Designing a nanobody against Immunity protein 50

The target is Immunity protein 50 from Cystobacter fuscus, or possibly one domain of it: MDWVDLLDKTVFLRKLYPVAPSLRKVRLLEVGLLADDGDTVSIRFDLNDFPVAPPPKWIKACANTAQVRLLCIGVLGLELRGWTSNIIADIDIARSEEKGLIVTASAEGVRFRGVFEFIWVDAVSGYTQNLKEGQAHGSA

The starting binder is a nanobody of 114 residues: DVQLQESGGGLVQAGGSLRLSCAASGSNTDFYLWGWWRQAPGKEREFVARIYPNGNTKLADSVKGRFTISIDSAENTLALQMNRLKPEDTAVYYCFARNSDAYWGQGTQVTVSS

Modelled complex:
Amino acid sequence: MDWVDLLDKTVFLRKLYPVAPSLRKVRLLEVGLLADDGDTVSIRFDLNDFPVAPPPKWIKACANTAQVRLLCIGVLGLELRGWTSNIIADIDIARSEEKGLIVTASAEGVRFRGVFEFIWVDAVSGYTQNLKEGQAHGSA
Amino acid sequence: DVQLQESGGGLVQAGGSLRLSCAASGSNTDFYLWGWWRQAPGKEREFVARIYPNGNTKLADSVKGRFTISIDSAENTLALQMNRLKPEDTAVYYCFARNSDAYWGQGTQVTVSS
């Protein structure tokens, strides 16, 4: 079972990625605590894989990176240790033994763990970032 | 745009029951959160109950066993059944819903007399 099978609102994501994209070493951009609507956490990250057949709007915008925003709804437990810039994390999404879904993000100096009732794919968007070949861009 | 309209508030004696309703209307009522919050005079707003799209519910500890939250999908209406009411339940009750935006109702007064 792919991690996408555990989520809701996945129609667009599945159209872009018939096989679930890897969540290994993805750039974690945001963990948002949404206090005004109760107990929701947003998680936003870049994927390393770009779709083979991207939407026409992404092609027109010269997008080279796909970004996912998840809404993790119904917080049952939440831990975050550390935070820094440029977080490259392994993300895991699995069923909890008791109830709900466990989301972890693990990177050097950053560890996130949340337990939620369910997870919605809130957005999948395409954008352009400066991807230098071989990542030889040191300093500009 | 979405509109939320609460109804069913009023005055009730302790031990009694009330049923609140929240009717949703507008262009996008596919909410991932739909629930109730309340605010007593001089206190901060507090969570009461919510229901998720999968049908699971969450209730505040102070109302567990006494309150029940449900959706009538045919009428697109959220309900809060409040049993064994206590004076401490006196508050303005707000319907809250979220899709891409957050929506609040204007509130309905519940007063529980001893």

Residues are numbered sequentially along each chain, not by an antibody scheme. The site on the target has a hydrophobic patch, formed by Leu71, Ile73, Phe118 and Trp120 on its strands, and an acidic loop carrying Asp36, Asp37 and Asp39. Its other charged residues are Lys9, Arg69, Glu117 and Asp122. The nanobody's CDR1 and CDR2 loops cover the patch, while basic side chains from CDR2 and CDR3 pair with the acidic loop. All structures and outcomes here are computed predictions, and binding has not been measured. Every mutation is in the binder.

Design 1. Asn56→Ser shortens a CDR2 residue that hydrogen-bonds to target Glu117. Predicted binding is about the same, and the starting design is retained. The variant cannot be placed reliably on the target, so what the serine touches is unknown.

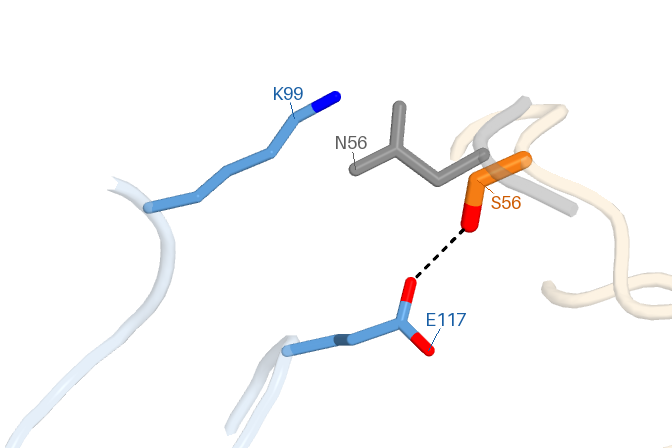
Asn56→Ser near target Lys99 and Glu117, with the old side chain in gray, the new one in orange and target residues in blue. The close-ups each come from a single predicted structure, whose polar contacts are dashed; the description keeps to bonds found in a majority of the models.

Design 2. Arg50→Phe/Phe96→Leu changes two residues facing the acidic loop. Arg50 in CDR2 forms a salt bridge with target Asp39 and a hydrogen bond to the backbone of Asp37, while Phe96 in CDR3 rests against Asp37. The variant is expected to be a weaker binder and is set aside. Its binding geometry is uncertain. Phenylalanine cannot supply arginine's charge, but either mutation could be responsible.

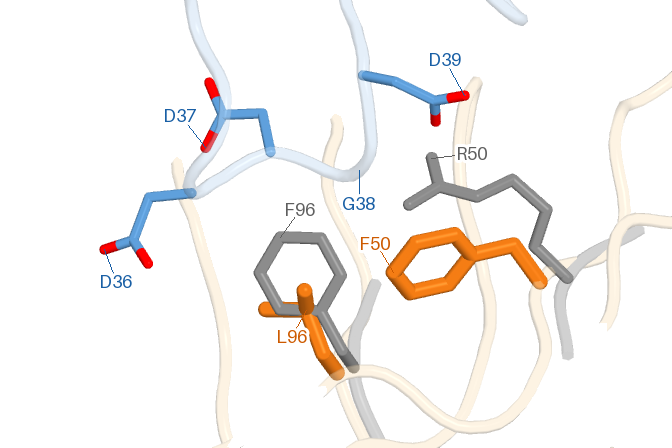
Arg50→Phe/Phe96→Leu beside target Asp36, Asp37, Gly38 and Asp39.

Design 3. Tyr32→Pro/Ser100→Ile replaces a CDR1 tyrosine lying on target Leu71, Ile73 and Trp120, and a CDR3 serine with no lasting contact. The result is expected to be a much stronger binder and becomes the best design so far. Pro32 sits against target Ile73, Phe118 and Trp120, and Ile100 reaches Arg69. Binder Asp30 now meets Trp120, and binder Arg98 shifts its packing from Asp37 to Leu34. Compact, rigid proline may seat CDR1 better while isoleucine adds nonpolar contact, though their contributions cannot be separated.

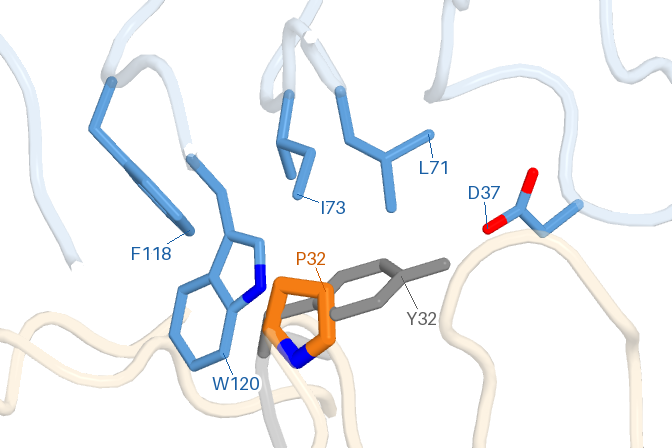
Tyr32→Pro among target Leu71, Ile73, Phe118 and Trp120.

Design 4. Asn56→Ser is now made in design 3, where the asparagine only grazes target Glu117. Expected binding is essentially unchanged, so asparagine stays. Serine makes no persistent contact, suggesting that there is little to lose here.

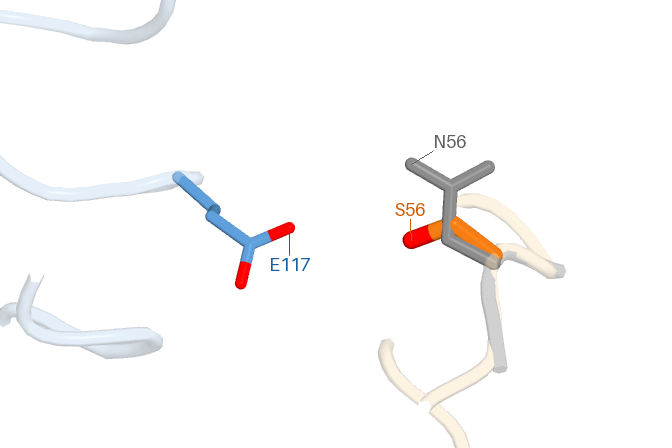
Asn56→Ser near target Glu117.

Design 5. Pro53→Ile alters a CDR2 residue that lies against target Phe118 and Trp120. A stronger binder is expected, and the mutation is carried forward. Isoleucine has the same partners, so the contacts alone do not explain the gain. Its larger, branched side chain may cover the aromatic rings more fully.

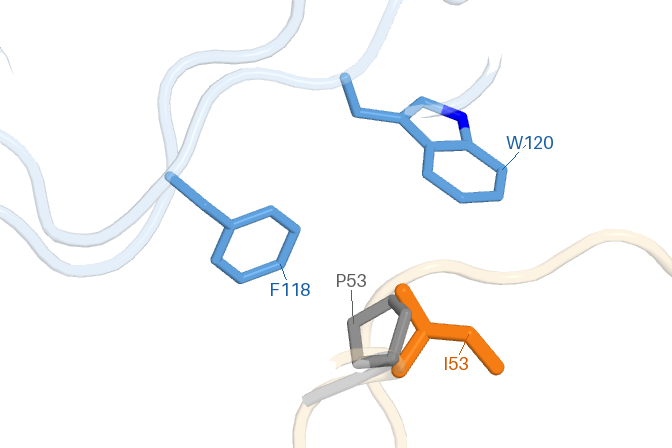
Pro53→Ile beside target Phe118 and Trp120.

Design 6. Asn56→Leu puts a nonpolar side chain where asparagine brushes target Glu117. The variant is expected to bind about as well as design 5 and is not adopted. Leucine does lean on Glu117, but a hydrocarbon probably gains little beside a charged residue.

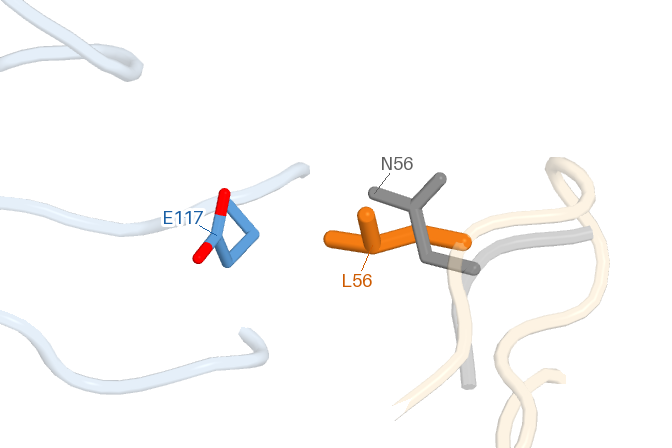
Asn56→Leu near target Glu117.

Design 7. Phe96→Tyr/Asn99→Gln changes CDR3, where Phe96 contacts target Asp37 and Asn99 lightly touches Leu71 and Asp122. This is expected to be a much weaker binder, and design 5 stands. The contacts hardly account for it: Tyr96 still meets Asp37, Gln99 still skims Leu71, and binder Ile100 gains contact with Leu71. The added hydroxyl or the longer amide side chain may fit poorly.

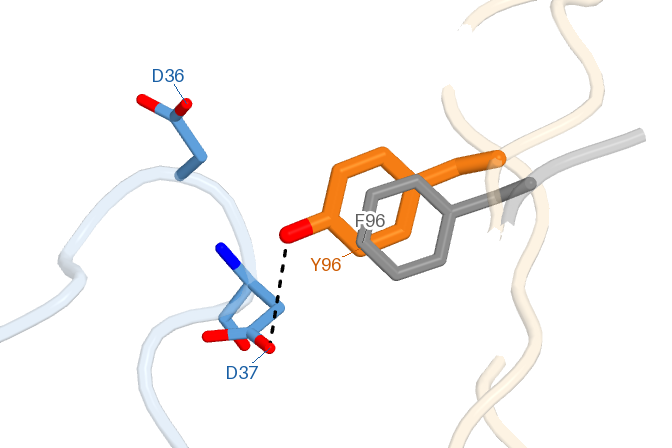
Phe96→Tyr beside target Asp36 and Asp37.

Design 8. Arg50→Trp/Phe96→Met replaces the arginine bonded to target Asp39 and the Asp37 backbone, along with the ring resting on Asp37. The pair is expected to give a much weaker binder and is dropped. Trp50 lies along target Asp37, Gly38 and Asp39 without those polar bonds, and Met96 scarcely reaches Asp37. Among other shifts, binder Arg98 loses its salt bridge to Asp36. Poorer charge pairing with the acidic loop is a likely cause.

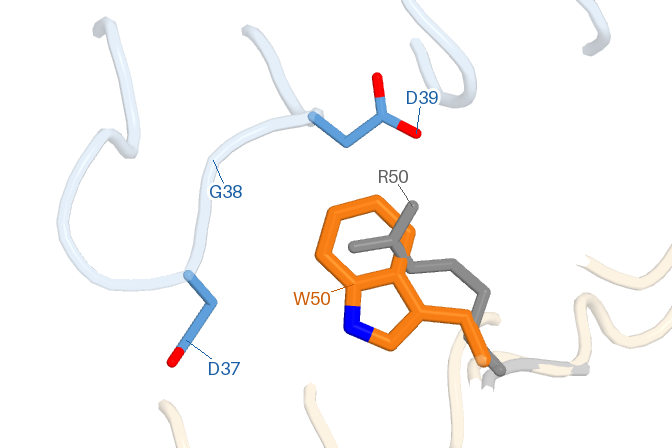
Arg50→Trp beside target Asp37, Gly38 and Asp39.

Design 9. Tyr52→Asn/Ile100→Asp makes two positions more polar. Tyr52 in CDR2 hydrogen-bonds to target Asp39 and contacts Ile73 and Phe118, while Ile100 lies against Arg69 and Asp122. A much weaker binder is expected, and neither mutation is kept. No dependable bound arrangement emerges. Lost nonpolar surface could matter, as could a new negative charge near target Asp122.

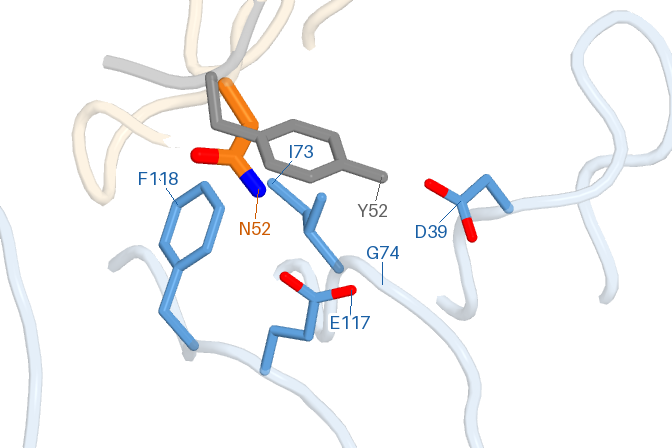
Tyr52→Asn, overlaid on the earlier design's pose, with target Asp39, Ile73, Glu117 and Phe118.

Design 10. Pro32→Leu/Tyr52→Phe replaces the proline on target Ile73, Phe118 and Trp120, and removes the hydroxyl that bonds to Asp39. Compared with design 5, which remains the best design so far, it is expected to be a much weaker binder. Its placement is unresolved. Leucine may disturb the shape of CDR1, although the missing hydroxyl could also contribute.

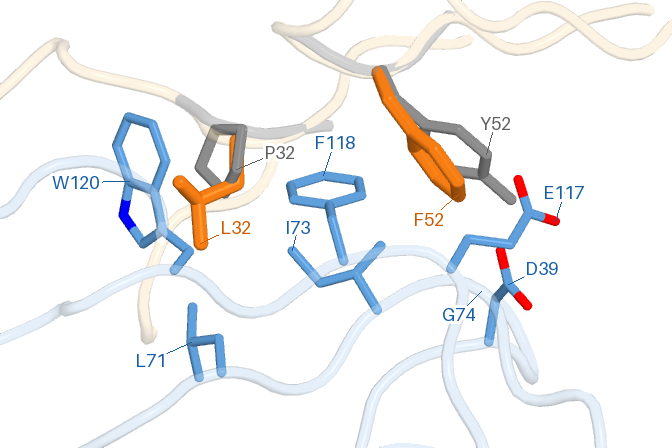
Pro32→Leu/Tyr52→Phe, overlaid on the earlier design's pose, with target Asp39, Ile73, Phe118 and Trp120.

Design 11. Arg98→Gln neutralizes a CDR3 residue that touches target Leu34 and forms salt bridges with Asp36 and Asp37. This mutation alone is expected to make a much weaker binder, so arginine stays. Glutamine instead hydrogen-bonds to the backbone of target Gly38. Neither that bond nor new CDR2 contacts with Gly74 and Glu117 appear to make up for the lost charge pairing.

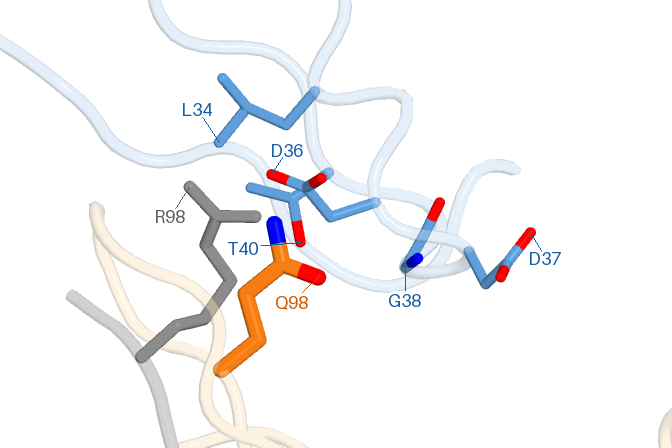
Arg98→Gln among target Leu34, Asp36, Asp37, Gly38 and Thr40.

Design 12. Tyr52→Leu removes the ring that contacts target Ile73 and Phe118, together with its hydrogen bond to Asp39. The variant is expected to be a stronger binder and succeeds design 5 as the best design so far. Leu52 contacts only Ile73, but binder Arg50 gains a salt bridge to target Glu117 while giving up its bond to the Asp37 backbone. Binder Asn56 also hydrogen-bonds to Glu117. The smaller side chain may let its neighbours settle into better positions.

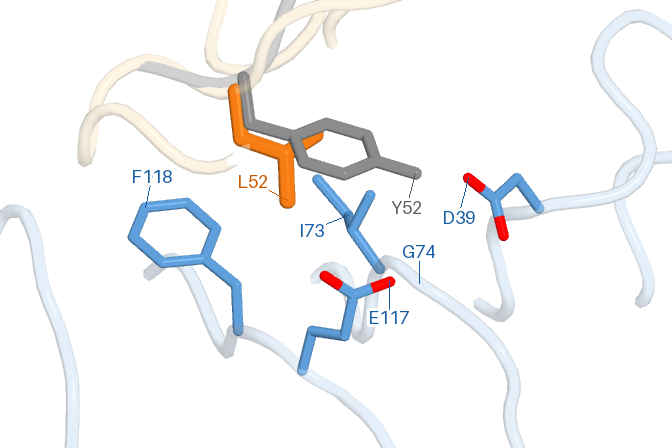
Tyr52→Leu among target Asp39, Ile73, Gly74, Glu117 and Phe118.

Design 13. Pro32→Met puts a long, flexible side chain where proline meets target Ile73 and Trp120. The expectation is a much weaker binder, and proline is retained. The complex cannot be modelled with confidence. Since methionine is also nonpolar, proline's compact shape or backbone constraint probably matters more than hydrophobicity alone.

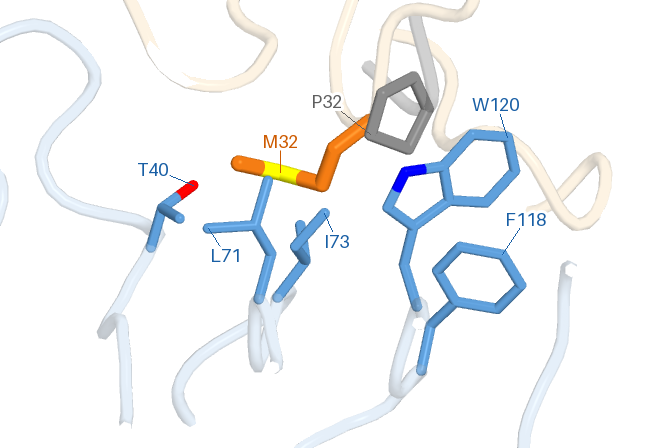
Pro32→Met, overlaid on the earlier design's pose, with target Leu71, Ile73, Phe118 and Trp120.

Design 14. Leu52→Ala trims the side chain resting on target Ile73 to a methyl group. It is expected to be a weaker binder than design 12 and is not kept. Alanine touches Phe118 instead, and is probably too short to fill the space beside Ile73.

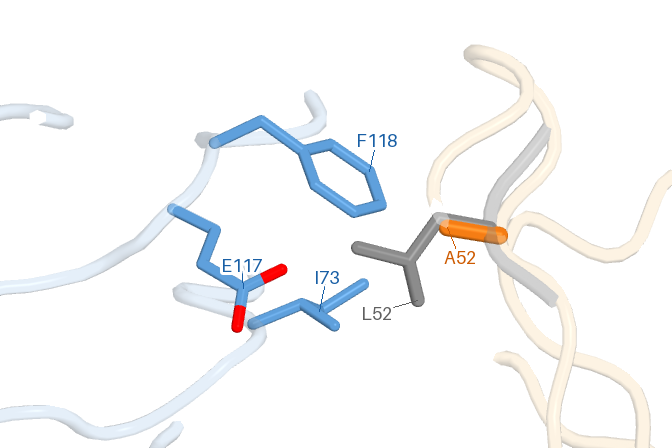
Leu52→Ala near target Ile73, Glu117 and Phe118.

Design 15. Phe96→Leu replaces the ring that now lies across target Asp36 and Asp37. A weaker binder is expected, so phenylalanine stays. Leucine makes only glancing contact with Asp37, and binder Ala102 loses touch with Asp36. A broad, flat ring seems to support this loop better.

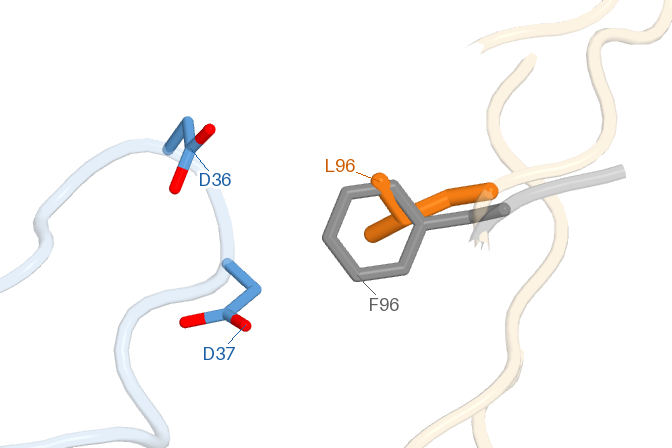
Phe96→Leu beside target Asp36 and Asp37.

Design 16. Pro32→Ile/Leu52→Phe enlarges two residues that contact target Ile73, with the proline also touching Trp120. This design is expected to be a much weaker binder and is discarded. With no trustworthy model of the complex, crowding around Ile73 and a change in CDR1 shape both remain possible explanations.

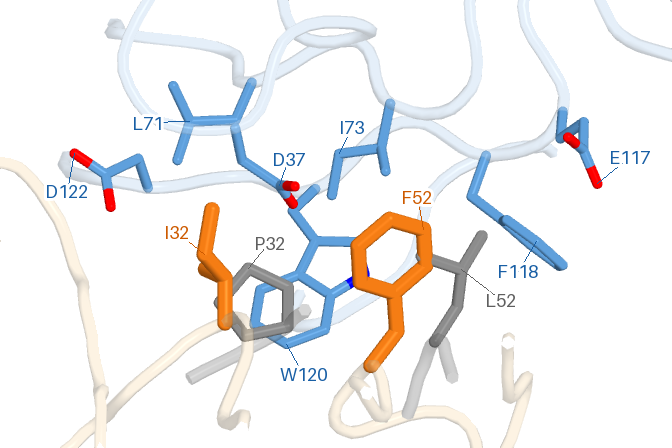
Pro32→Ile/Leu52→Phe among target Leu71, Ile73, Glu117, Phe118 and Trp120.

The best design overall is design 12, which carries Tyr32→Pro/Tyr52→Leu/Pro53→Ile/Ser100→Ile. Its interface is predicted with confidence, and it is expected to be a much stronger binder than the starting nanobody.

Its sequence is: DVQLQESGGGLVQAGGSLRLSCAASGSNTDFPLWGWWRQAPGKEREFVARILINGNTKLADSVKGRFTISIDSAENTLALQMNRLKPEDTAVYYCFARNIDAYWGQGTQVTVSS

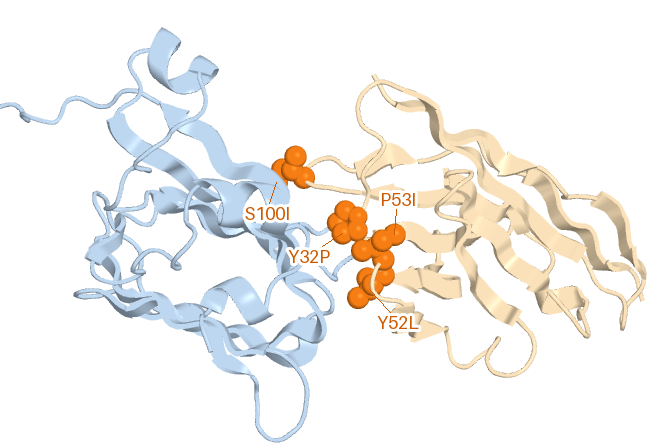
The whole final complex, with the target in pale blue, the binder in pale orange and side chains that differ from the start as orange spheres.

Over the target's hydrophobic patch, the predictions favor nonpolar side chains of moderate size: binder Pro32 against Ile73 and Trp120, Leu52 against Ile73, and Ile53 against Phe118 and Trp120. Binder Ile100 adds contact with target Arg69, although its own contribution is not isolated.

At the acidic loop, they favor positive charge supported by an aromatic ring, with binder Arg98 pairing with Asp36 and Asp37 and Phe96 lying against both. Binder Arg50, which bridges target Asp39 and Glu117, also looks worth preserving, though it is only changed together with Phe96. Binder position 56 tolerates serine or leucine with little predicted effect.

The predictions argue against neutralizing Arg98, shrinking Leu52 to alanine, reducing Phe96 to leucine, or exchanging Pro32 for a larger, more flexible residue.